Reshaping a minibinder against a Rhizobium GFA family protein

The starting design is a helical minibinder of 63 residues, and its target is a GFA family protein from Rhizobium, possibly a single domain of it.

Target sequence: MDDKSENSATRRLRGGCMCGAMTYEVADRFLYAINCHCSKCRRTTGSAFKPIAGVAPEDFSITTGKHRLFRHGDPDGIHDLHCQTCGALVYSWIAENGTVKVHVPMGTLIDPPSMKPSMHIFVASKAPWYEILDDLPQFDGFPT

Starting binder: LEEILEALKASGADYEAAQELIEYLAREGRISEPEARELKRELARYIFGILFGNSKLLRRYHQ

Here is the predicted structure of the unmutated complex.
């Protein structure tokens, strides 16, 4: 029997929806973590911004409730996956030019990730009732 | 400043490690606070560009 710590270089993080009907597991090796203030991200989360962690699809797997998801958006492009039961946004699927990325709203993580958000984007659309108090780089739209 | 940025890019370090190094250099007085902010901003641009480039879908989605 292999020692789990000896055979794993990367910690696995649990996450899921509000009600527990939908859970996932993700490798703790996110490609990026970004706070997006665009109006769509605010409205889809009901929050001042969406803390987005991007990960390769092979590092993300649904552990419970795979067939109980509600999809919103373009099935061949960008779409959001919500728990059918509680409505929580659990992850997004971004397919473009033969590649895929998974975006995890960081608030759905149960286990803390090693990576923290590194920037704010679409600050031109920031909620007027919210004040950014950290020193992270801010961009009005996409970084250019 | 450009030499520091190129070294950070070349190291292959993730953003967290590079950010910690920038903060260390600022604490030691080897770069100023404005220089540290500019390095963090340029590093953020570089990381984002590598990972997504000019994604048309993400740009359209967020507009």
């Amino acid at each position: 029997m292999d020692d789990k710590s000896e055979n794993s270089a990367t910690r696995r993080l649990r996450g899921g929806c509000m009600c527990g009907a939908m859970t996932y597991e993700v490798a703790d090796r996110f490609l990026y973590a970004i706070n997006c203030h665009c109006s769509k991200c605010r409205r889809t989360t009901g929050s001042a911004f969406k803390p987005i962690a991007g990960v390769a699809p092979e590092d993300f797997s649904i552990t419970t409730g795979k067939h109980r998801l509600f999809r919103h958006g373009d099935p061949d492009g960008i779409h959001d996956l919500h728990c059918q039961t509680c409505g929580a946004l659990v992850y997004s699927w971004i397919a473009e030019n033969g590649t895929v990325k998974v975006h995890v709203p960081m608030g759905t993580l149960i286990d803390p990730p090693s990576m923290k958000p590194s920037m704010h984007i679409f600050v031109a659309s920031k909620a007027p009732w919210y004040e950014i108090l950290d020193d992270l780089p801010q961009f009005d739209g996409f970084p250019t | 400043l450009e030499e520091i940025l190129e070294a950070l890019k070349a190291s292959g370090a993730d953003y967290e490690a590079a950010q910690e190094l920038i903060e260390y250099l600022a604490r030691e007085g080897r770069i100023s606070e404005p220089e540290a902010r500019e390095l963090k901003r340029e590093l953020a641009r570089y990381i984002f560009g590598i990972l997504f480039g000019n994604s048309k879908l993400l740009r359209r989605y967020h507009q």

The binder's second helix meets target M115, K116 and S118 through Y15 and E16. Its third helix lays R41, A44, R45, F48, L51 and F52 along a largely hydrophobic surface that stretches from the target's C-terminal tail to its Y32. The remainder, from S55 to H62, sits around target E96, I78 and C36.

All structures and outcomes here are computed, and none has been measured in a lab. Each variant is compared with the baseline, the best design up to that point.

1. R45P with Y61S: a far worse binder, by prediction. In the baseline, R45 rests on target P143 and T144, while Y61 lies against target K40 and I78 and hydrogen-bonds to D80. The variant cannot be placed with confidence. Proline may disrupt the third helix, and serine lacks tyrosine's reach, but their effects cannot be separated.

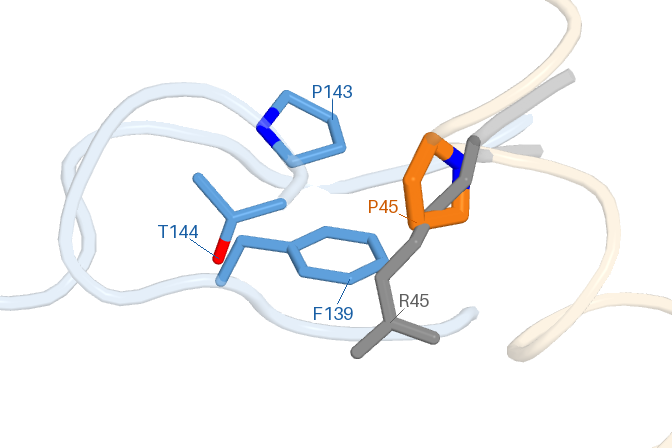
R45P near target F139, P143 and T144, with the old side chain gray, the new one orange and target residues blue. Here and below, any dashes link polar atoms that lie close in one sampled model; the text follows the consensus of the predictions, so the two can differ.

2. If the binder takes on E16D and K56V, its predicted engagement with the target is preserved. The shorter D16 only grazes target S114, M115 and K116, giving up glutamate's hydrogen bond to the K116 backbone. V56 keeps the bond to target E96, which comes from the binder's backbone and so needs no lysine. The baseline stays.

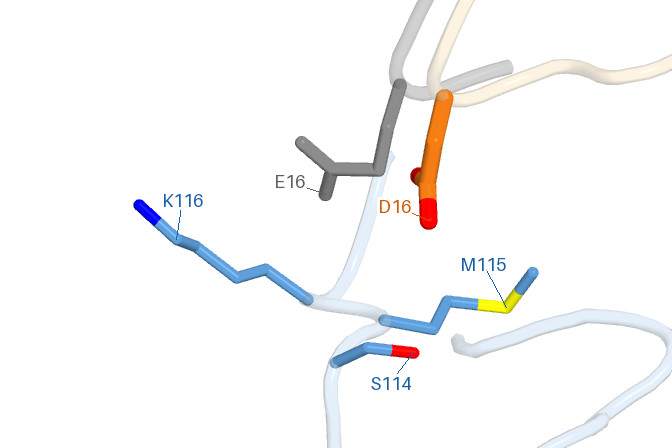
E16D beside target S114, M115 and K116.

3. A quick look at F52V with L58M: binding seems unaffected in the model. V52 still touches target Y32 but no longer reaches H103. M58, greasy like leucine, keeps the packing on target I78, I94 and H103. Neither substitution is kept.

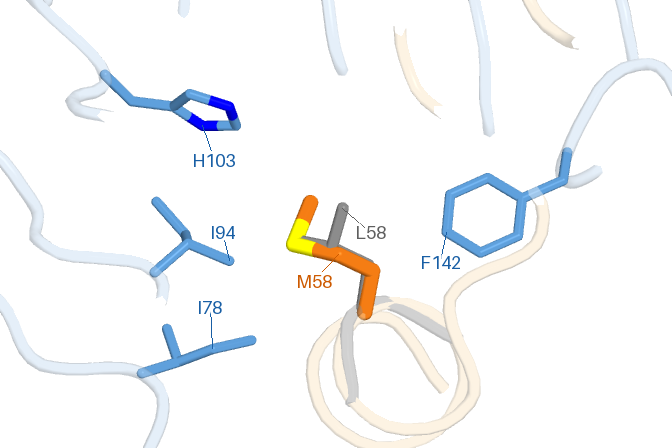
L58M among target I78, I94, H103 and F142.

4. For R45K with F48M, computed binding comes out level with the baseline. K45 holds on to target P143 and T144 and adds F139. M48 covers target I34, M119 and P143 as the ring did, but misses F142. Both keep the general character of the side chains they replace, which may explain the tie. The baseline is unchanged.

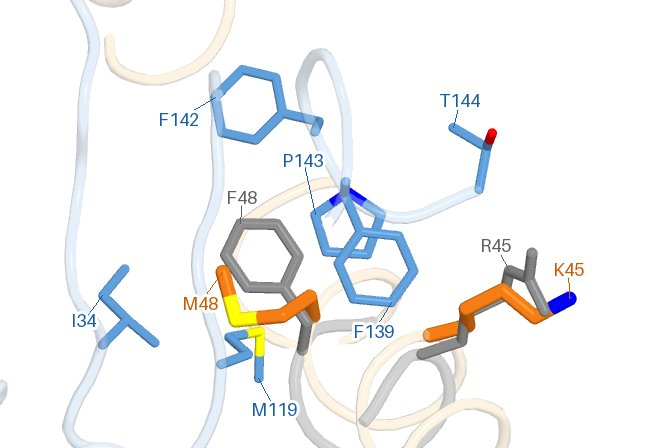
F48M and R45K with target I34, M119, F139, F142, P143 and T144.

5. A44S with L58Q: no change in predicted binding. Serine is nearly as small as alanine and fits against the same target M119, P137 and F139. The polar Q58 retains target I94 but lets go of I78 and H103, while the binder's Q63 picks up a backbone hydrogen bond to target S125. The pair is not adopted.

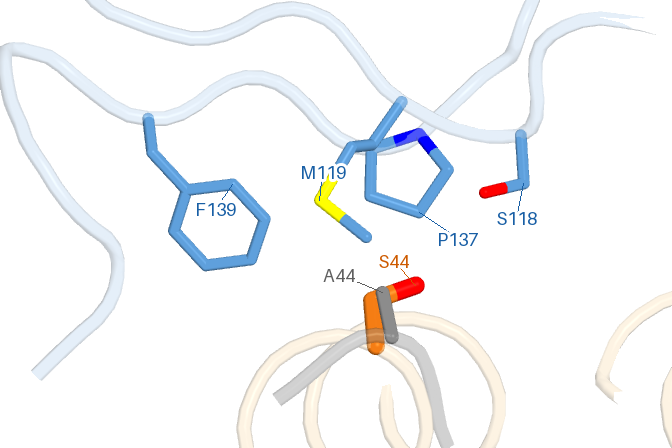
A44S next to target S118, M119, P137 and F139.

6. With A44L and F48L, the binder's hold on the target is expected to weaken. No reliable pose emerges, so only the old contacts offer clues. Leucine may be too bulky where A44 nestles against target M119, P137 and F139, or a poor replacement for the F48 ring across target I34, M119, F142 and P143. Both are dropped.

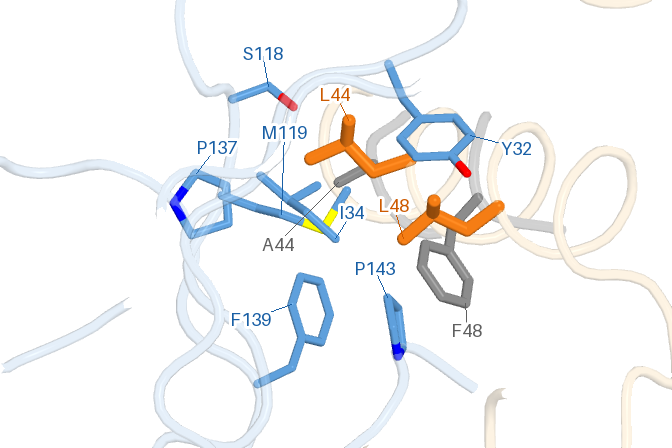
F48L and A44L with target Y32, I34, S118, M119, P137, F139 and P143.

7. A44Y on its own appears to hurt modelled binding. Again the pose is uncertain, but this time a single substitution is responsible. Given that serine is tolerated, the likely reason is that target M119, P137 and F139 leave room for only a small side chain. A44 stays.

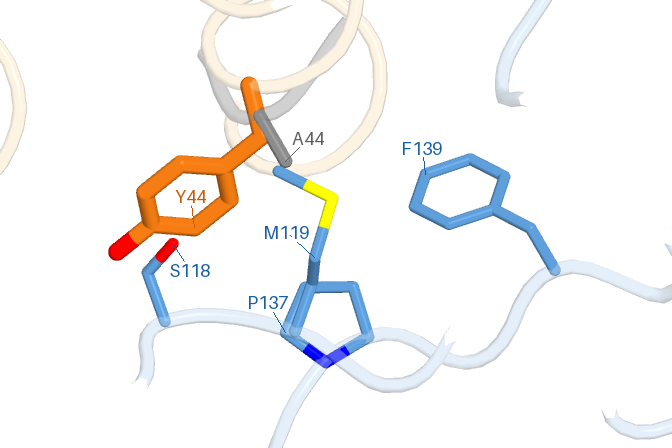
A44Y near target S118, M119, P137 and F139.

8. Turning to R59A, the prediction is parity with the baseline. Alanine still touches target F142, as arginine did, suggesting that the long chain and its positive charge add little here. The baseline keeps R59.

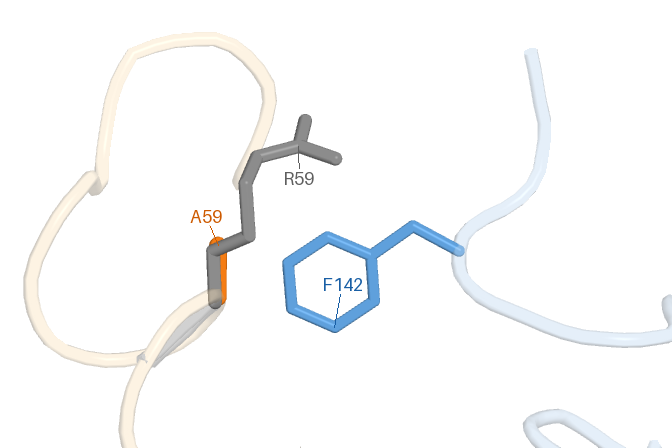
R59A beside target F142.

9. R41K with S55G: about the same predicted binding. K41 reproduces arginine's packing on target P137 and F139 and its hydrogen bond to the Q138 backbone. Glycine loses serine's hydrogen bond to target E96, though the backbone of binder L58 gains one there, perhaps in compensation. Neither goes forward.

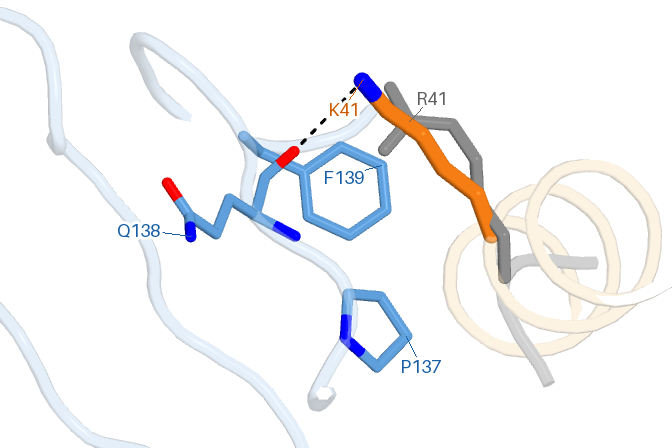
R41K with target P137, Q138 and F139.

10. Give the binder E16W and R41M, and its modelled engagement holds steady. W16 keeps the hydrogen bond to the target K116 backbone and leans on K116 and L136 instead of M115. M41 stays against target P137 and F139 but cannot bond to Q138 as arginine does. These changes may offset each other, or simply be minor. The baseline remains.

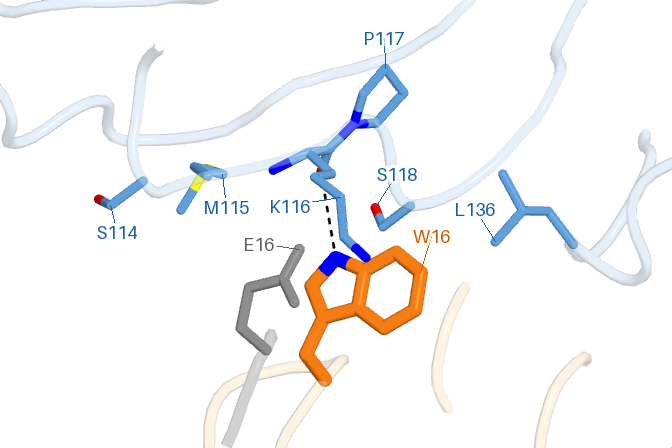
E16W alongside target S114, M115, K116, P117, S118 and L136.

11. L51V with L58M looks neutral for predicted binding. The smaller V51 still reaches target Y32, and M58 sits on target I94 and H103, this time without I78. Both sites remain hydrophobic and seem to accept a change of shape. Nothing is carried forward.

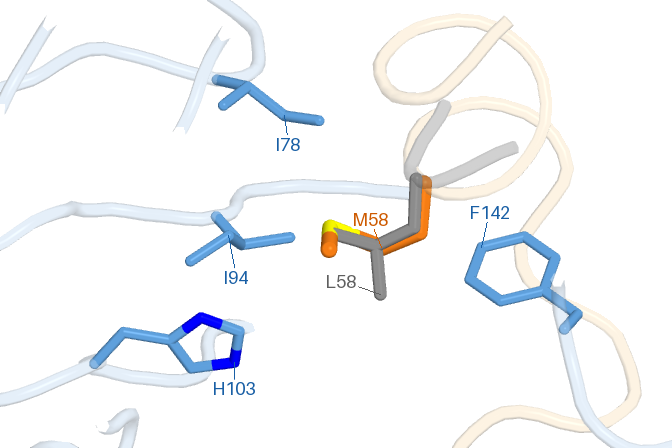
L58M with target I78, I94, H103 and F142.

12. For F48Q with L57V, computed binding falls below the baseline. The model finds no convincing placement. Glutamine would put a polar amide on the hydrophobic patch under F48, and valine may be too short to match the packing of L57 on target G77, I78 and E96. Either could be responsible, and both are discarded.

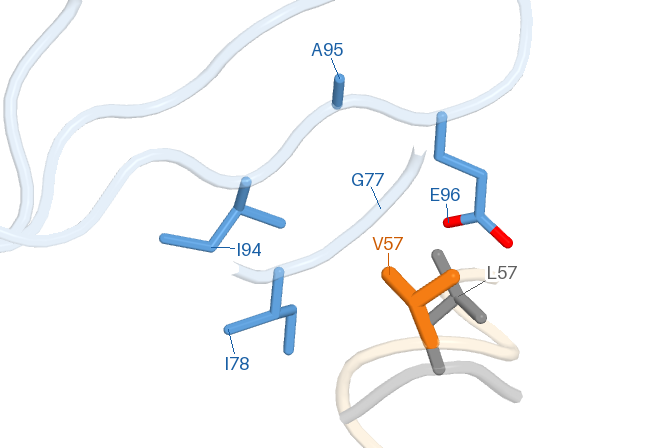
L57V near target G77, I78, I94, A95 and E96.

13. L51N with F52V: a better binder, by prediction. N51 keeps target Y32 and adds L31, while V52 stays on Y32 and gives up H103. F52V brought no gain when paired with L58M, which hints at a role for asparagine without isolating it. These modest contact changes do not fully explain the improvement. The pair becomes the new baseline.

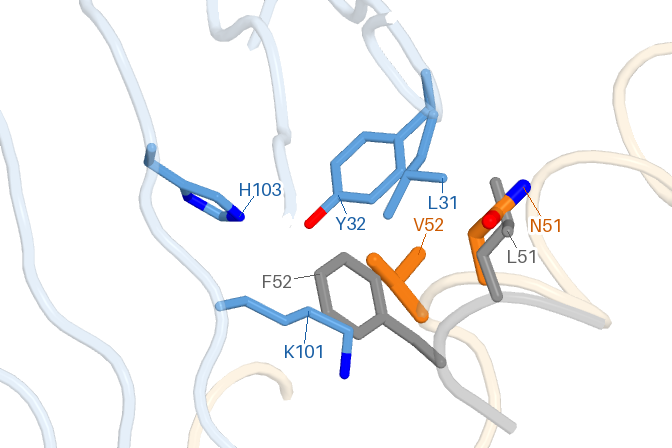
L51N and F52V with target L31, Y32, K101 and H103.

14. If this baseline takes on F48M and V52F, its predicted engagement is preserved. M48 keeps the ring's partners and adds target Y32, and the restored F52 touches target Y32 and F142. Elsewhere, binder A44, L57 and L58 lose some packing while binder K40 and N51 gain some, so the changes may cancel. F48 and V52 stay.

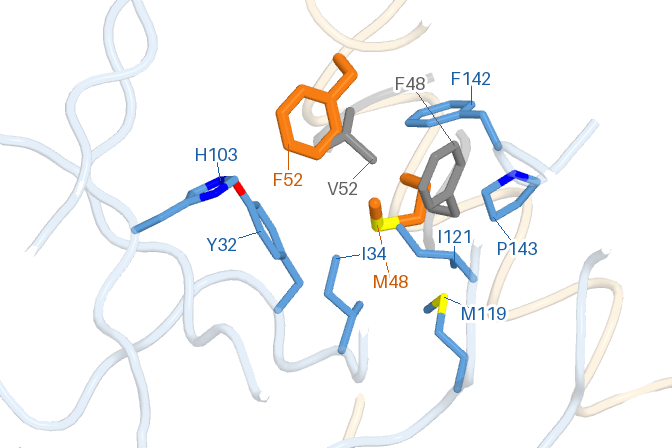
F48M and V52F with target Y32, I34, H103, M119, I121, F142 and P143.

15. A look at E16P with R59M: modelled binding improves. In the current baseline E16 only brushes the target, whereas P16 settles onto target M115. M59 lies against target F142, as arginine did. Replacing charged side chains with nonpolar ones may suit these hydrophobic partners, although neither substitution is tested alone. Both join the baseline.

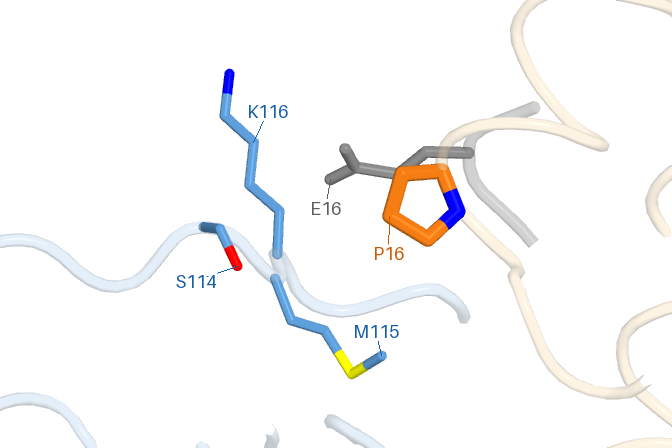
E16P beside target S114, M115 and K116.

16. For V52F by itself, the computed result is a gain over the baseline. Valine reaches only target Y32, while the ring spans Y32, I34 and H103. Binder K40 also forms a salt bridge with target D135, and N51 makes a backbone hydrogen bond with target K101. The ring's benefit seems to depend on its surroundings, since it brought no gain alongside M48 in variant 14. F52 is carried forward.

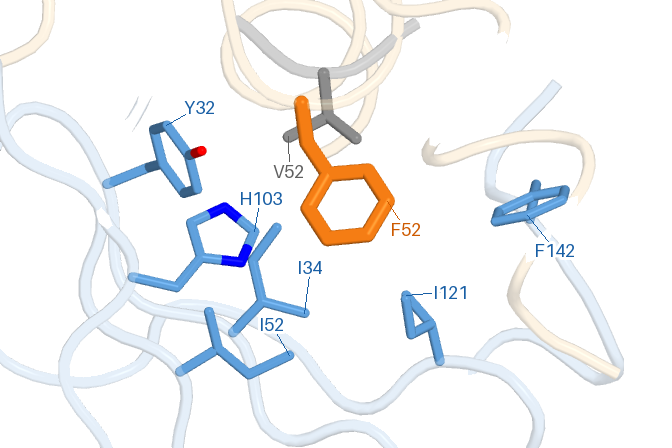
V52F with target Y32, I34, I52, H103, I121 and F142.

17. R45K with F48M, now on the updated baseline: a worse binder, by prediction. K45 touches the target's tail but lacks the hydrogen bond that R45 now makes to the T144 backbone. M48 spreads onto target Y32, and binder F52 leaves target I34 and H103 for F142. This pair was neutral in variant 4, so the cost may lie in disturbing the newer arrangement. It is not kept.

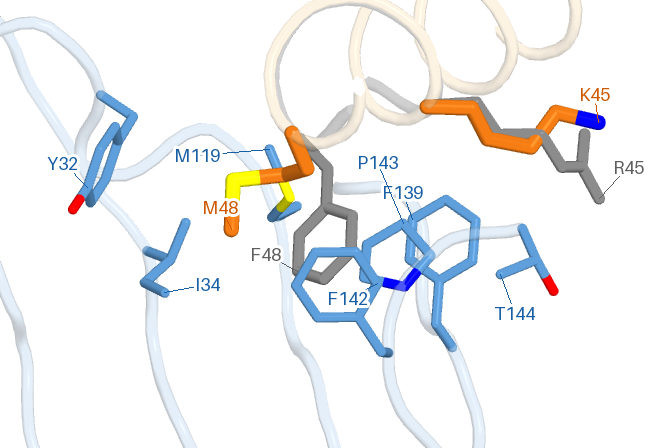
F48M and R45K with target Y32, I34, M119, F139, F142, P143 and T144.

18. With F48M and S55G, engagement is predicted to be impaired. M48 again extends to target Y32, binder F52 slips off target I34, and the salt bridge from binder K40 to target D135 disappears. G55 also forfeits the hydrogen bond to target E96. F48M is common to this loss and the previous one, which makes it a suspect without proving the case. The baseline stands.

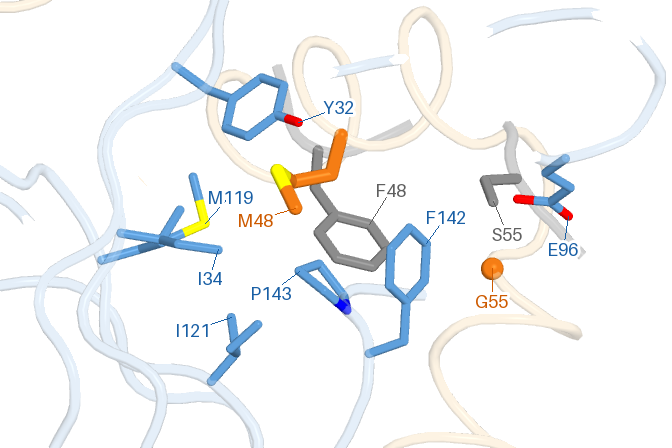
F48M and S55G with target Y32, I34, E96, M119, I121, F142 and P143.

The best design overall is variant 16, which carries E16P, L51N and R59M, with position 52 back at its original phenylalanine. It is predicted to bind far better than the starting design, and its modelled interface is confident.

Final binder: LEEILEALKASGADYPAAQELIEYLAREGRISEPEARELKRELARYIFGINFGNSKLLMRYHQ

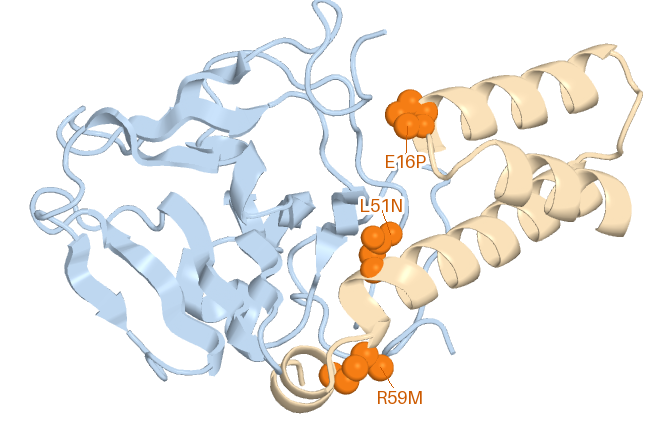
The final complex, with the target pale blue, the binder pale orange and side chains that differ from the start shown as orange spheres.

For this target, the predictions favor a third helix with a small residue at 44, against target M119, P137 and F139, followed by phenylalanines at 48 and 52 to cover target Y32, I34, H103, M119, F142 and P143. Around that core, the best design places asparagine at 51 near target Y32 and K101, and nonpolar residues at 16 and 59 against target M115 and F142, though each arrived as part of a pair. Binder K40 meets target D135, and the arginines at 41 and 45 combine packing with hydrogen bonds to the backbone of the target's tail. Further along, the binder's S55 and the backbone at 56 and 57 hold target E96, L57, L58 and Y61 gather on target I78, and H62 sits by target C36, C38 and F122.

Positions 16, 41, 56, 58 and 59 appear fairly forgiving. The clearest thing the predictions disfavor is bulk at 44. They also counsel caution over proline at 45, serine at 61, valine at 57 and replacing F48, all of which feature in paired losses. Even methionine at 48, tolerated in earlier designs, accompanies weaker predicted binding once the interface has been refined.